User: The target is a dinitrogenase iron-molybdenum cofactor biosynthesis protein from Desulfurobacteriaceae.

Target sequence: MKVAVPILDTEVQGKKLVNAHFGKSNYFAIVDIATEKLEVVKNPGLHLERGRGMLIADMFSEKNVKAVLVKEMGPGSFDKIRNILGIKVYLIPPQVKFLDDAIKKFKKGELEELLEPNEDRH

Starting nanobody, numbered sequentially like the target: EVQLVESGGGLVQPGGSLTLSCAASGFTFSTYVMAWYRQAPGKKRELVAFILSSGSTGYMDSVKGRFTISRDNAKNSVYLQMNSLRAEDTAVYYCAALSAEEYSVSWGQGTLVTVSS

Modelled complex:
């Protein structure tokens, strides 16, 4: 099962950080939960004024992503990812900063599912 | 070279129907996200409908239930069936091809749809 997480450009001691922003994140981490293999993917929509969420959603579909972990997601991306593609969206708590910690919480079933967009939450 | 040619636009009365077509060439059509955008005079170009490479579709709220996007990968074509047309649907409609792998959007020249009594 593969999970996507927006990540920052910068790392702390080689550890990847969760990006609070989804659609304008420069990179996504694609993590295979079973093997723990990590793929870092450039945001395919980063340079687009329109169509960004659509390209992100298509990339997630192509990579067989089944869940996305975010601190926030806007209505446009949420519609494409959750409502159209059926990819579940989970909320990363504000205090969780590292990718590894977010993945651990997901594997333990400790993240709540986001059922509607929550843009403007921190 | 990506080429997109729209057709099927025209003048139609409110409540009428039109089918727009977009013929594509110069790329591997089945791997692209295809979309219809529209631009009314004095307004920003806006997404109307899209169809992913998987065949999954999405629509802007104002056209849901009235418009249907489809693709025929064997004919390298994408279609927009527009029913129950309204005056606010008047715009130039653009076919777009989007590639996640090429990080690009290609546009057709557009086809005008006018909905007027």

Advisor: Every structure and every effect on binding described here comes from computation, not from measurement.

User: What does Ala35Met+Phe50Gln+Tyr103Ile do to the nanobody?

Advisor: This design scores below the start, which remains the parent sequence. Originally, binder Ala35 and Phe50 meet target Met54, Phe50 also reaches target Lys80 and Ile84, and binder Tyr103 rests on target Pro44. The variant cannot be placed reliably, and the replacements' effects cannot be separated.

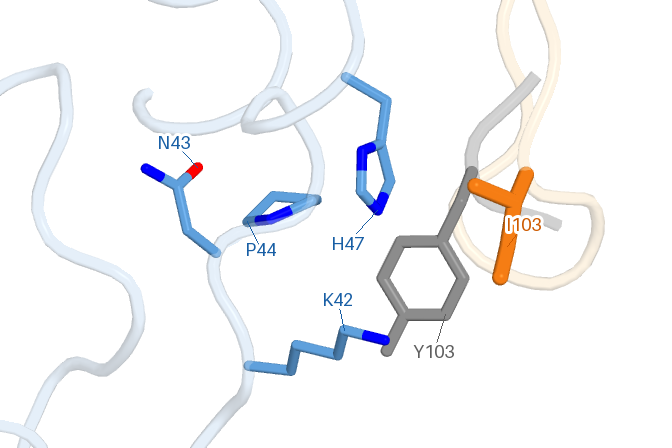
Tyr103Ile overlaid on the parent pose, with the old side chain gray, the new one orange, and target Lys42, Asn43, Pro44 and His47 blue. Each close-up shows one of several predicted models, with close polar atoms joined by dashes; the text follows the consensus of the predictions, so the two can differ.

User: What about Val33Glu+Ala100Trp+Tyr103Leu?

Advisor: The predicted effect is negative, with no dependable binding arrangement. Binder Val33 lies against target Met54 and Asp58, while Ala100 and Tyr103 in CDR3 meet target Pro44. Glutamate might repel that aspartate, though either other replacement could contribute.

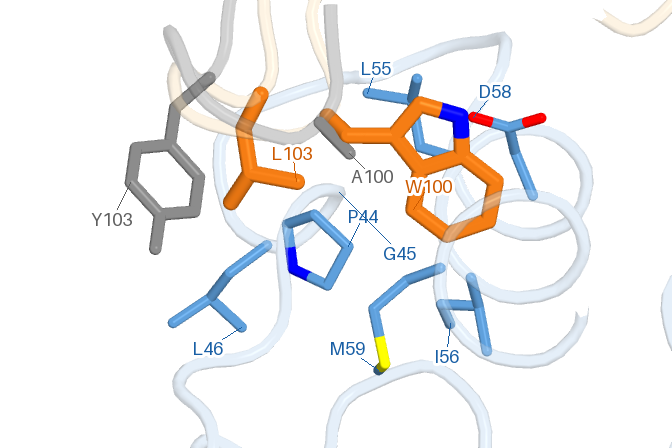
Ala100Trp and Tyr103Leu overlaid on the parent pose near target Pro44, Leu55 and Met59.

User: And Val33Thr+Phe50Pro+Val105Pro?

Advisor: It scores below the parent sequence, and its placement is uncertain. The original side chains cover target Leu48, Met54 and Ile84, among others. Prolines could disturb both this packing and the binder's backbone.

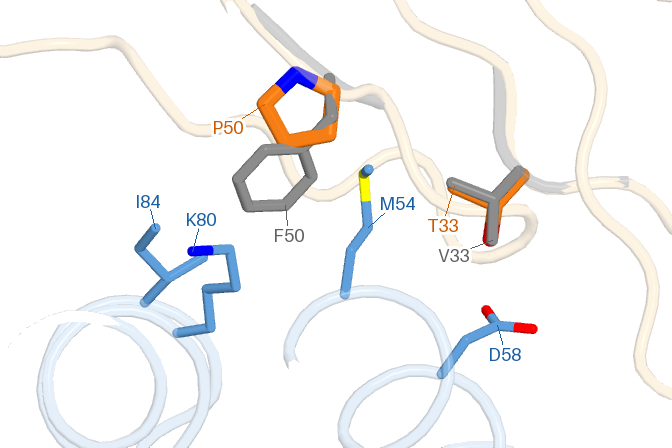
Val33Thr and Phe50Pro overlaid on the parent pose beside target Met54, Asp58, Lys80 and Ile84.

User: How does Val33Thr fare alone?

Advisor: Its predicted effect is negative. Threonine resembles valine in shape but would bring a hydroxyl near target Met54. That suggests a preference for a nonpolar side chain, although no reliable complex shows the new contacts.

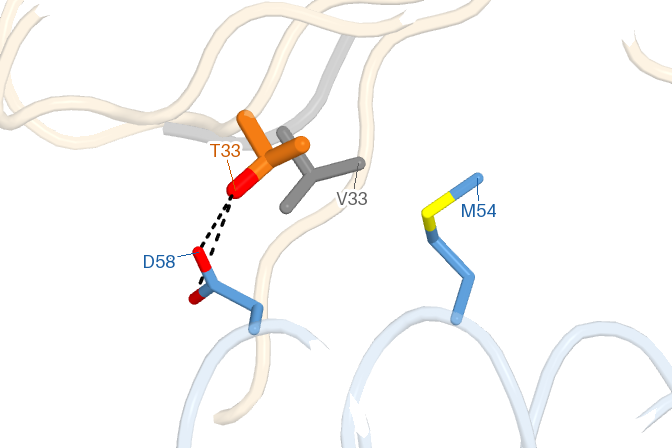
Val33Thr beside target Met54 and Asp58.

User: What happens with Ser53Gly+Ser56Tyr+Val105Thr?

Advisor: The design scores below the parent sequence and has no settled position. Glycine removes the hydroxyl of binder Ser53, a residue that hydrogen-bonds to target Asp58 and Glu62. Tyrosine adds bulk near target Leu85, and threonine adds polarity beside target Leu48. Any of these might matter.

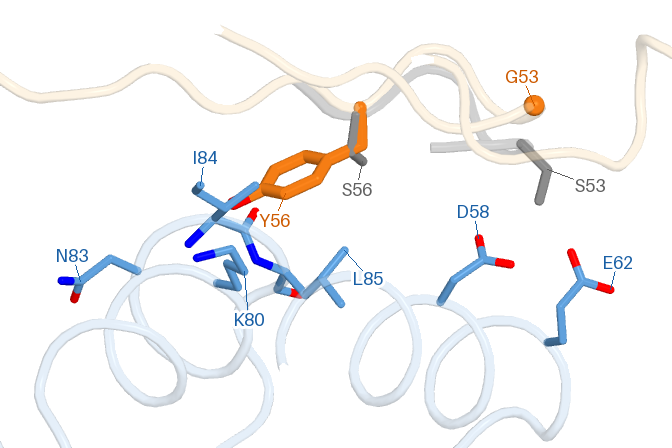
Ser53Gly and Ser56Tyr overlaid on the parent pose near target Asp58, Glu62 and Leu85.

User: And Phe50Glu?

Advisor: The predicted effect is negative, and the new contacts are unresolved. Glutamate could in principle pair with target Lys80, but it probably cannot replace the ring's hydrophobic contact with target Met54 and Ile84.

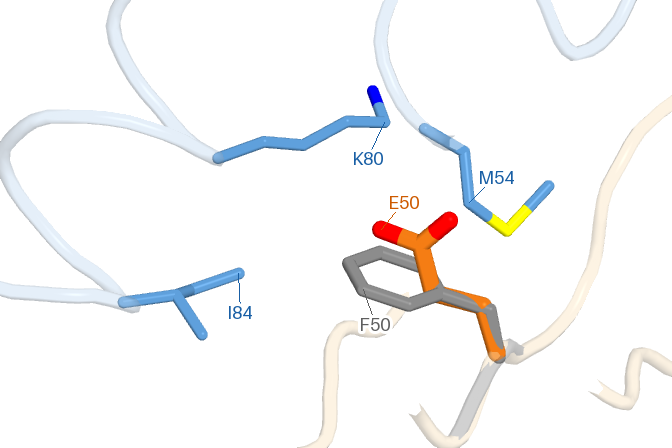
Phe50Glu overlaid on the parent pose beside target Met54, Lys80 and Ile84.

User: What about Ala100Arg?

Advisor: It scores far above the parent sequence and takes its place. Alanine in CDR3 reaches only target Pro44. Arginine keeps that contact, extends to target Met59 and Glu62, and forms a salt bridge with target Asp58. Length and positive charge appear to suit this acidic helix, even though binder Ser53 loses its hydrogen bond to target Glu62.

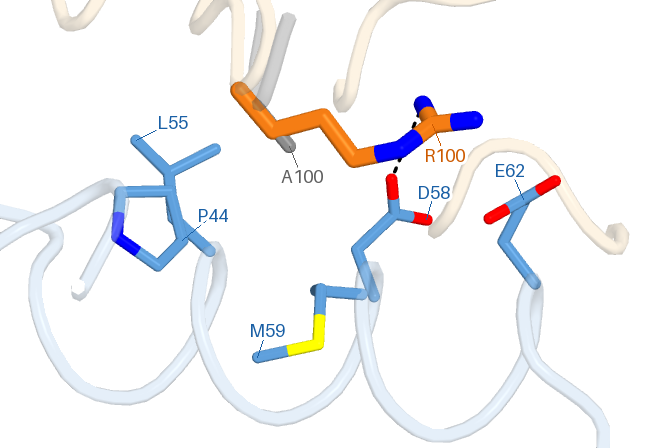
Ala100Arg among target Pro44, Asp58, Met59 and Glu62.

User: How does Ser53Asp+Gly58Glu+Arg100Tyr compare?

Advisor: The predicted effect is strongly negative, with no trustworthy placement. Tyrosine cannot keep arginine's salt bridge, and aspartate would put negative charge beside target Asp58. Binder Gly58 only grazes target Ile84, and its replacement's role is unclear.

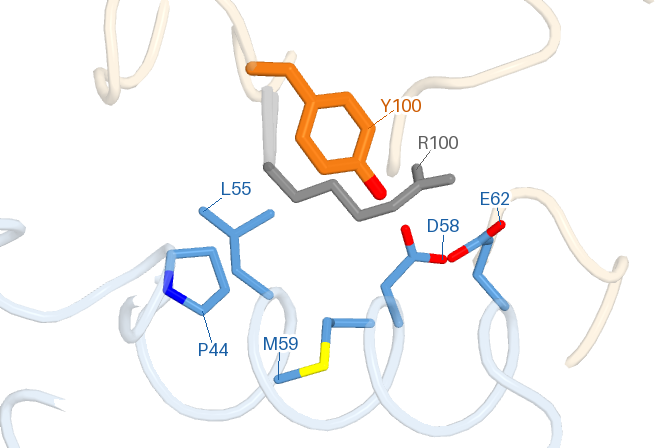
Arg100Tyr overlaid on the parent pose near target Pro44, Asp58 and Glu62.

User: What does Leu52Thr do?

Advisor: This design scores far below the parent sequence. Binder Leu52, in CDR2, nestles against target Ala57, Asp58 and Leu85. The shorter, more polar threonine presumably fills that space poorly, though its contacts cannot be assigned.

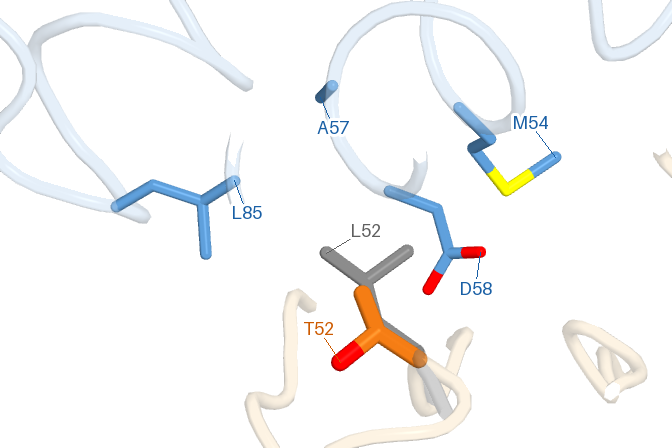
Leu52Thr near target Ala57, Asp58 and Leu85.

User: And Tyr103Ser?

Advisor: The predicted effect is positive, so Ser103 joins Arg100 in the parent sequence. Tyrosine leans on target Lys42 and Pro44, whereas serine hydrogen-bonds to the backbone of that proline. Binder Arg100 also gains contact with target Leu55, so the small polar residue may help CDR3 settle.

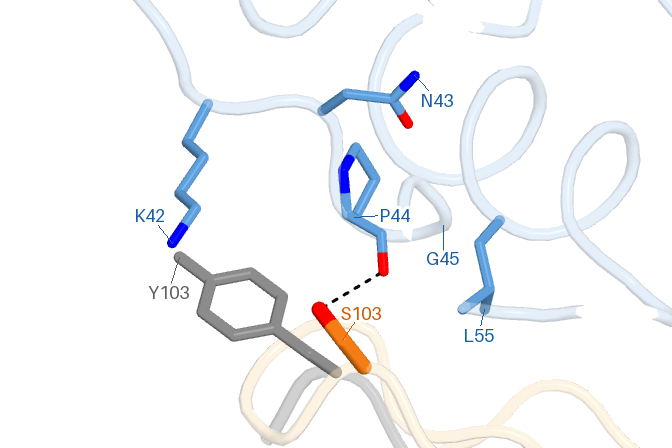
Tyr103Ser beside target Lys42, Pro44 and Gly45.

User: What about Ser103Ala?

Advisor: It scores below the parent sequence. Alanine loses the hydrogen bond and only brushes target Pro44 and Leu48. This suggests that serine's hydroxyl matters beyond its small size.

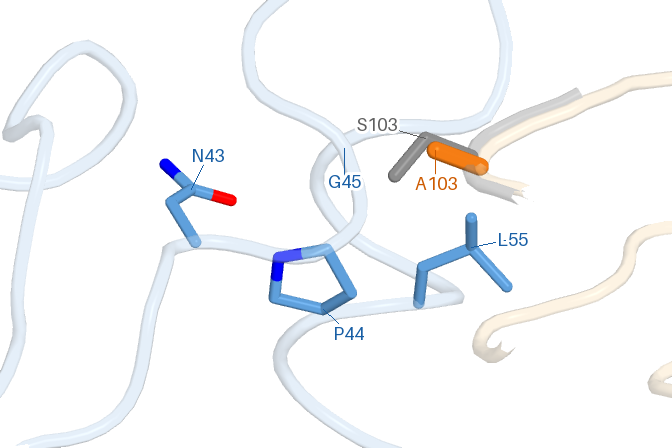
Ser103Ala beside target Asn43, Pro44 and Gly45.

User: How does Arg100Ile fare?

Advisor: Its predicted effect is strongly negative. In the current parent sequence, arginine forms salt bridges with target Asp58 and Glu62. Isoleucine gives no credible complex, plausibly because it lacks both the charge and the reach.

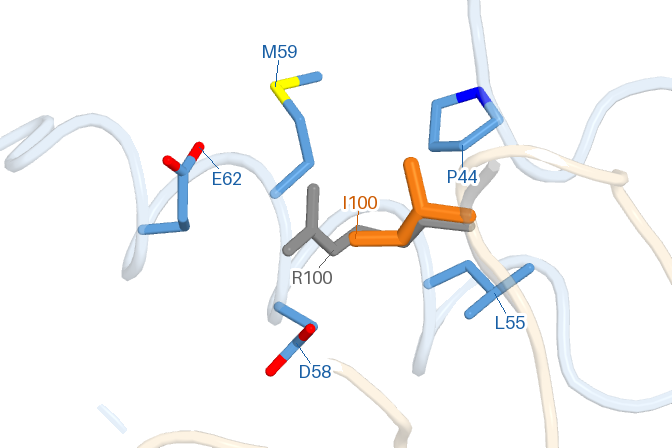
Arg100Ile among target Pro44, Asp58, Met59 and Glu62.

User: And Ser104Asn?

Advisor: The predicted effect is about neutral, and the parent sequence keeps serine. Either side chain merely skims target Leu48, so this binder position seems peripheral.

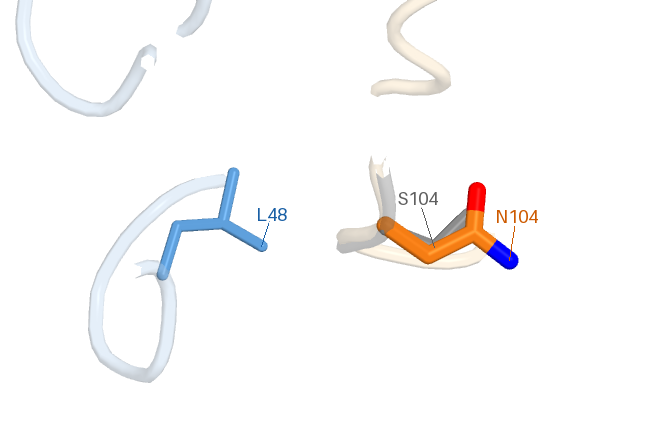
Ser104Asn near target Leu48.

User: What happens with Phe50Gly+Ser104Tyr+Val105Arg?

Advisor: The design scores far below the parent sequence, and its geometry is uncertain. Glycine removes the ring that meets target Met54, Lys80 and Ile84, while the other replacements bring bulk and charge near target Leu48. Lost hydrophobic packing is a likely cause, but no replacement is isolated.

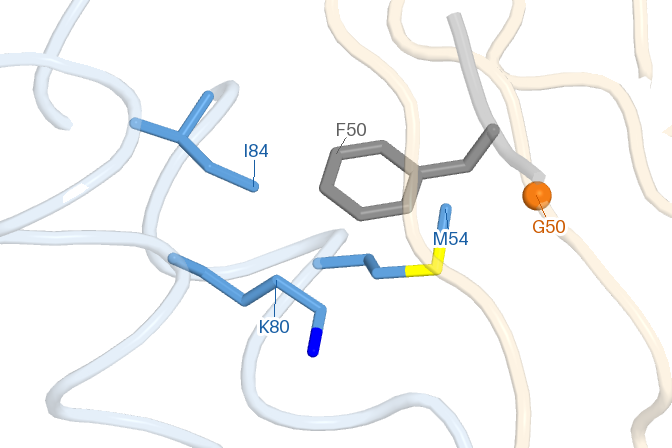
Phe50Gly beside target Met54, Lys80 and Ile84.

User: What about Ser53Lys?

Advisor: The predicted effect is negative. Lysine gains salt bridges with target Asp58 and Glu62, but serine's backbone and side-chain hydrogen bonds to that aspartate disappear, and binder Val33 loses contact with target Leu55. Close hydrogen bonding may be worth more here than added charge.

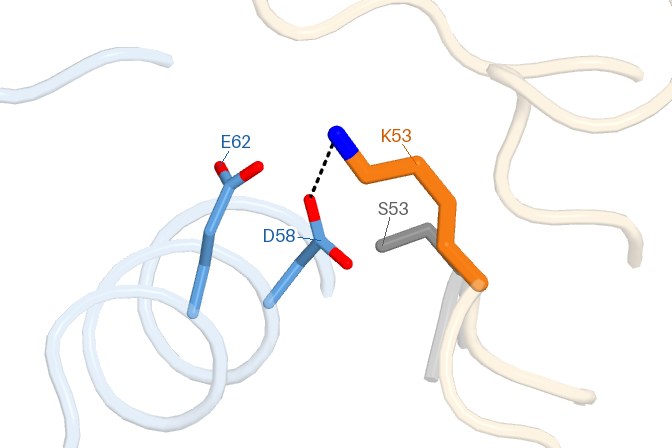
Ser53Lys beside target Asp58 and Glu62.

User: How does Leu98Val+Arg100Phe+Ser104Tyr compare?

Advisor: It scores far below the parent sequence, without a clear binding arrangement. Valine shortens the side chain lying on target Gly51 and Leu55, phenylalanine cannot form arginine's salt bridges, and tyrosine enlarges a peripheral residue. Their separate shares are unknown.

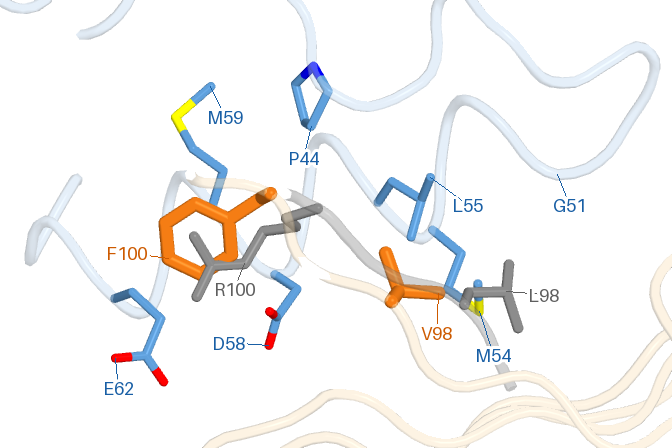
Leu98Val and Arg100Phe near target Gly51, Leu55, Asp58 and Glu62.

User: And Ser54Asn+Arg100Lys+Ser104Thr?

Advisor: This design scores above the parent sequence, and all three replacements carry forward. Binder Ser54 hardly reaches target Ser61, whereas asparagine hydrogen-bonds to it. Lysine keeps the salt bridge with target Asp58 and contact with target Pro44 and Met59, but gives up target Leu55 and Glu62. Threonine stays marginal beside target Leu48, and binder Ala35 loses contact with target Met54. The new hydrogen bond may help, but the gain belongs to the combination.

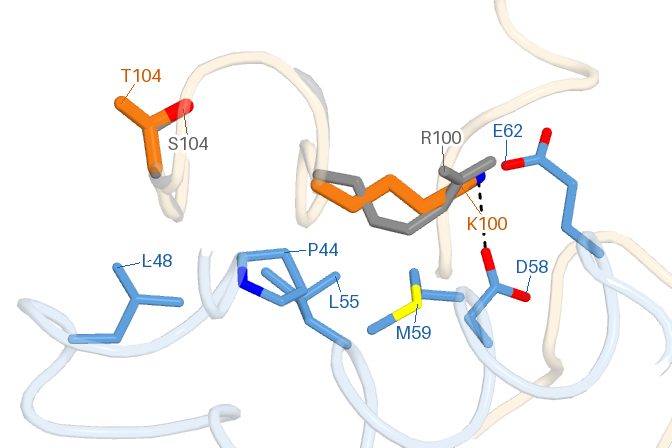
Arg100Lys and Ser104Thr near target Pro44, Leu48, Asp58 and Met59.

User: What does Val33Trp+Ser53Arg+Leu98Val do?

Advisor: The predicted effect is strongly negative, and no reliable complex emerges. Tryptophan could crowd target Met54, Leu55 and Asp58, arginine could disrupt serine's hydrogen bonds to that aspartate, and valine could fall short of target Gly51.

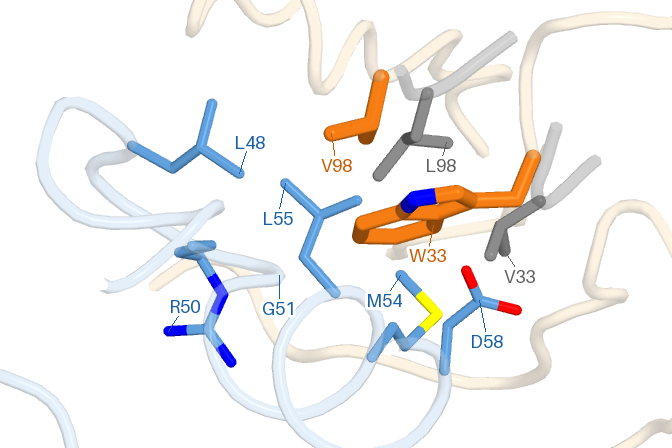
Val33Trp and Leu98Val near target Gly51, Met54, Leu55 and Asp58.

User: And Val33Gly?

Advisor: It scores far below the parent sequence and cannot be positioned with confidence. Glycine removes the CDR1 side chain that meets target Met54, Leu55 and Asp58. Together with Val33Thr, this suggests that the position needs both some volume and nonpolar character.

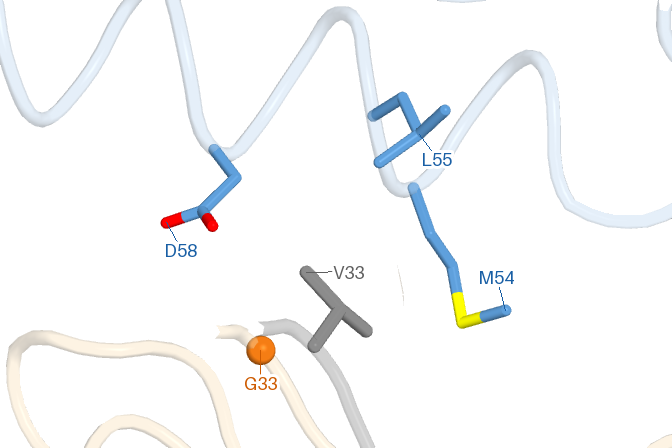
Val33Gly beside target Met54, Leu55 and Asp58.

User: Which design ranks highest overall?

Advisor: The one carrying Ser54Asn+Ala100Lys+Tyr103Ser+Ser104Thr, which scores far above the start and has a confidently predicted interface.

Its sequence: EVQLVESGGGLVQPGGSLTLSCAASGFTFSTYVMAWYRQAPGKKRELVAFILSNGSTGYMDSVKGRFTISRDNAKNSVYLQMNSLRAEDTAVYYCAALSKEESTVSWGQGTLVTVSS

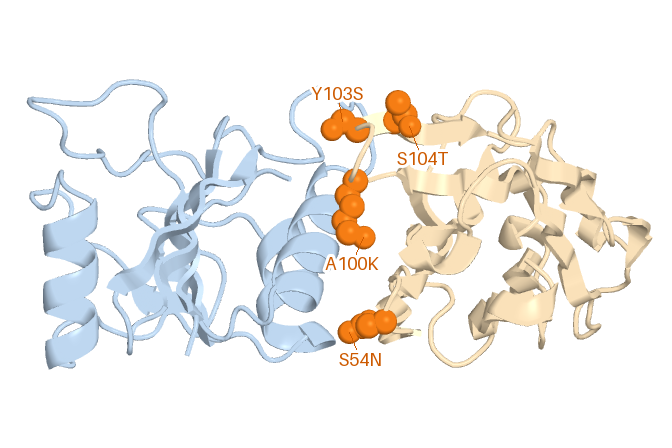
The whole complex, with the target pale blue, the binder pale orange, and side chains differing from the start as orange spheres.

User: What does this target want from a binder?

Advisor: The predictions favor hydrophobic packing around target Met54, Leu55, Ile84 and Leu85, supplied by a compact valine at binder position 33, an aromatic ring at 50 and leucine at 52. Binder Leu98 and Val105 extend this surface, though they are replaced only in combinations. In the framework, Leu47 meets target Met54, and Tyr37 and Trp107 meet target Arg50, all untested by replacement.

They also favor a long, positive side chain at binder position 100, arginine or lysine, paired with target Asp58. Serines at binder positions 53 and 103 provide hydrogen bonds to that aspartate and the target Pro44 backbone, respectively. Binder Asn54 may help through target Ser61, while position 104 appears to tolerate small polar residues.

The predictions argue against shrinking binder positions 33, 50 and 52 or making them polar, putting an uncharged residue at 100, or removing the hydroxyl at 103. They also disfavor lysine at 53, even though it forms salt bridges with the acidic helix.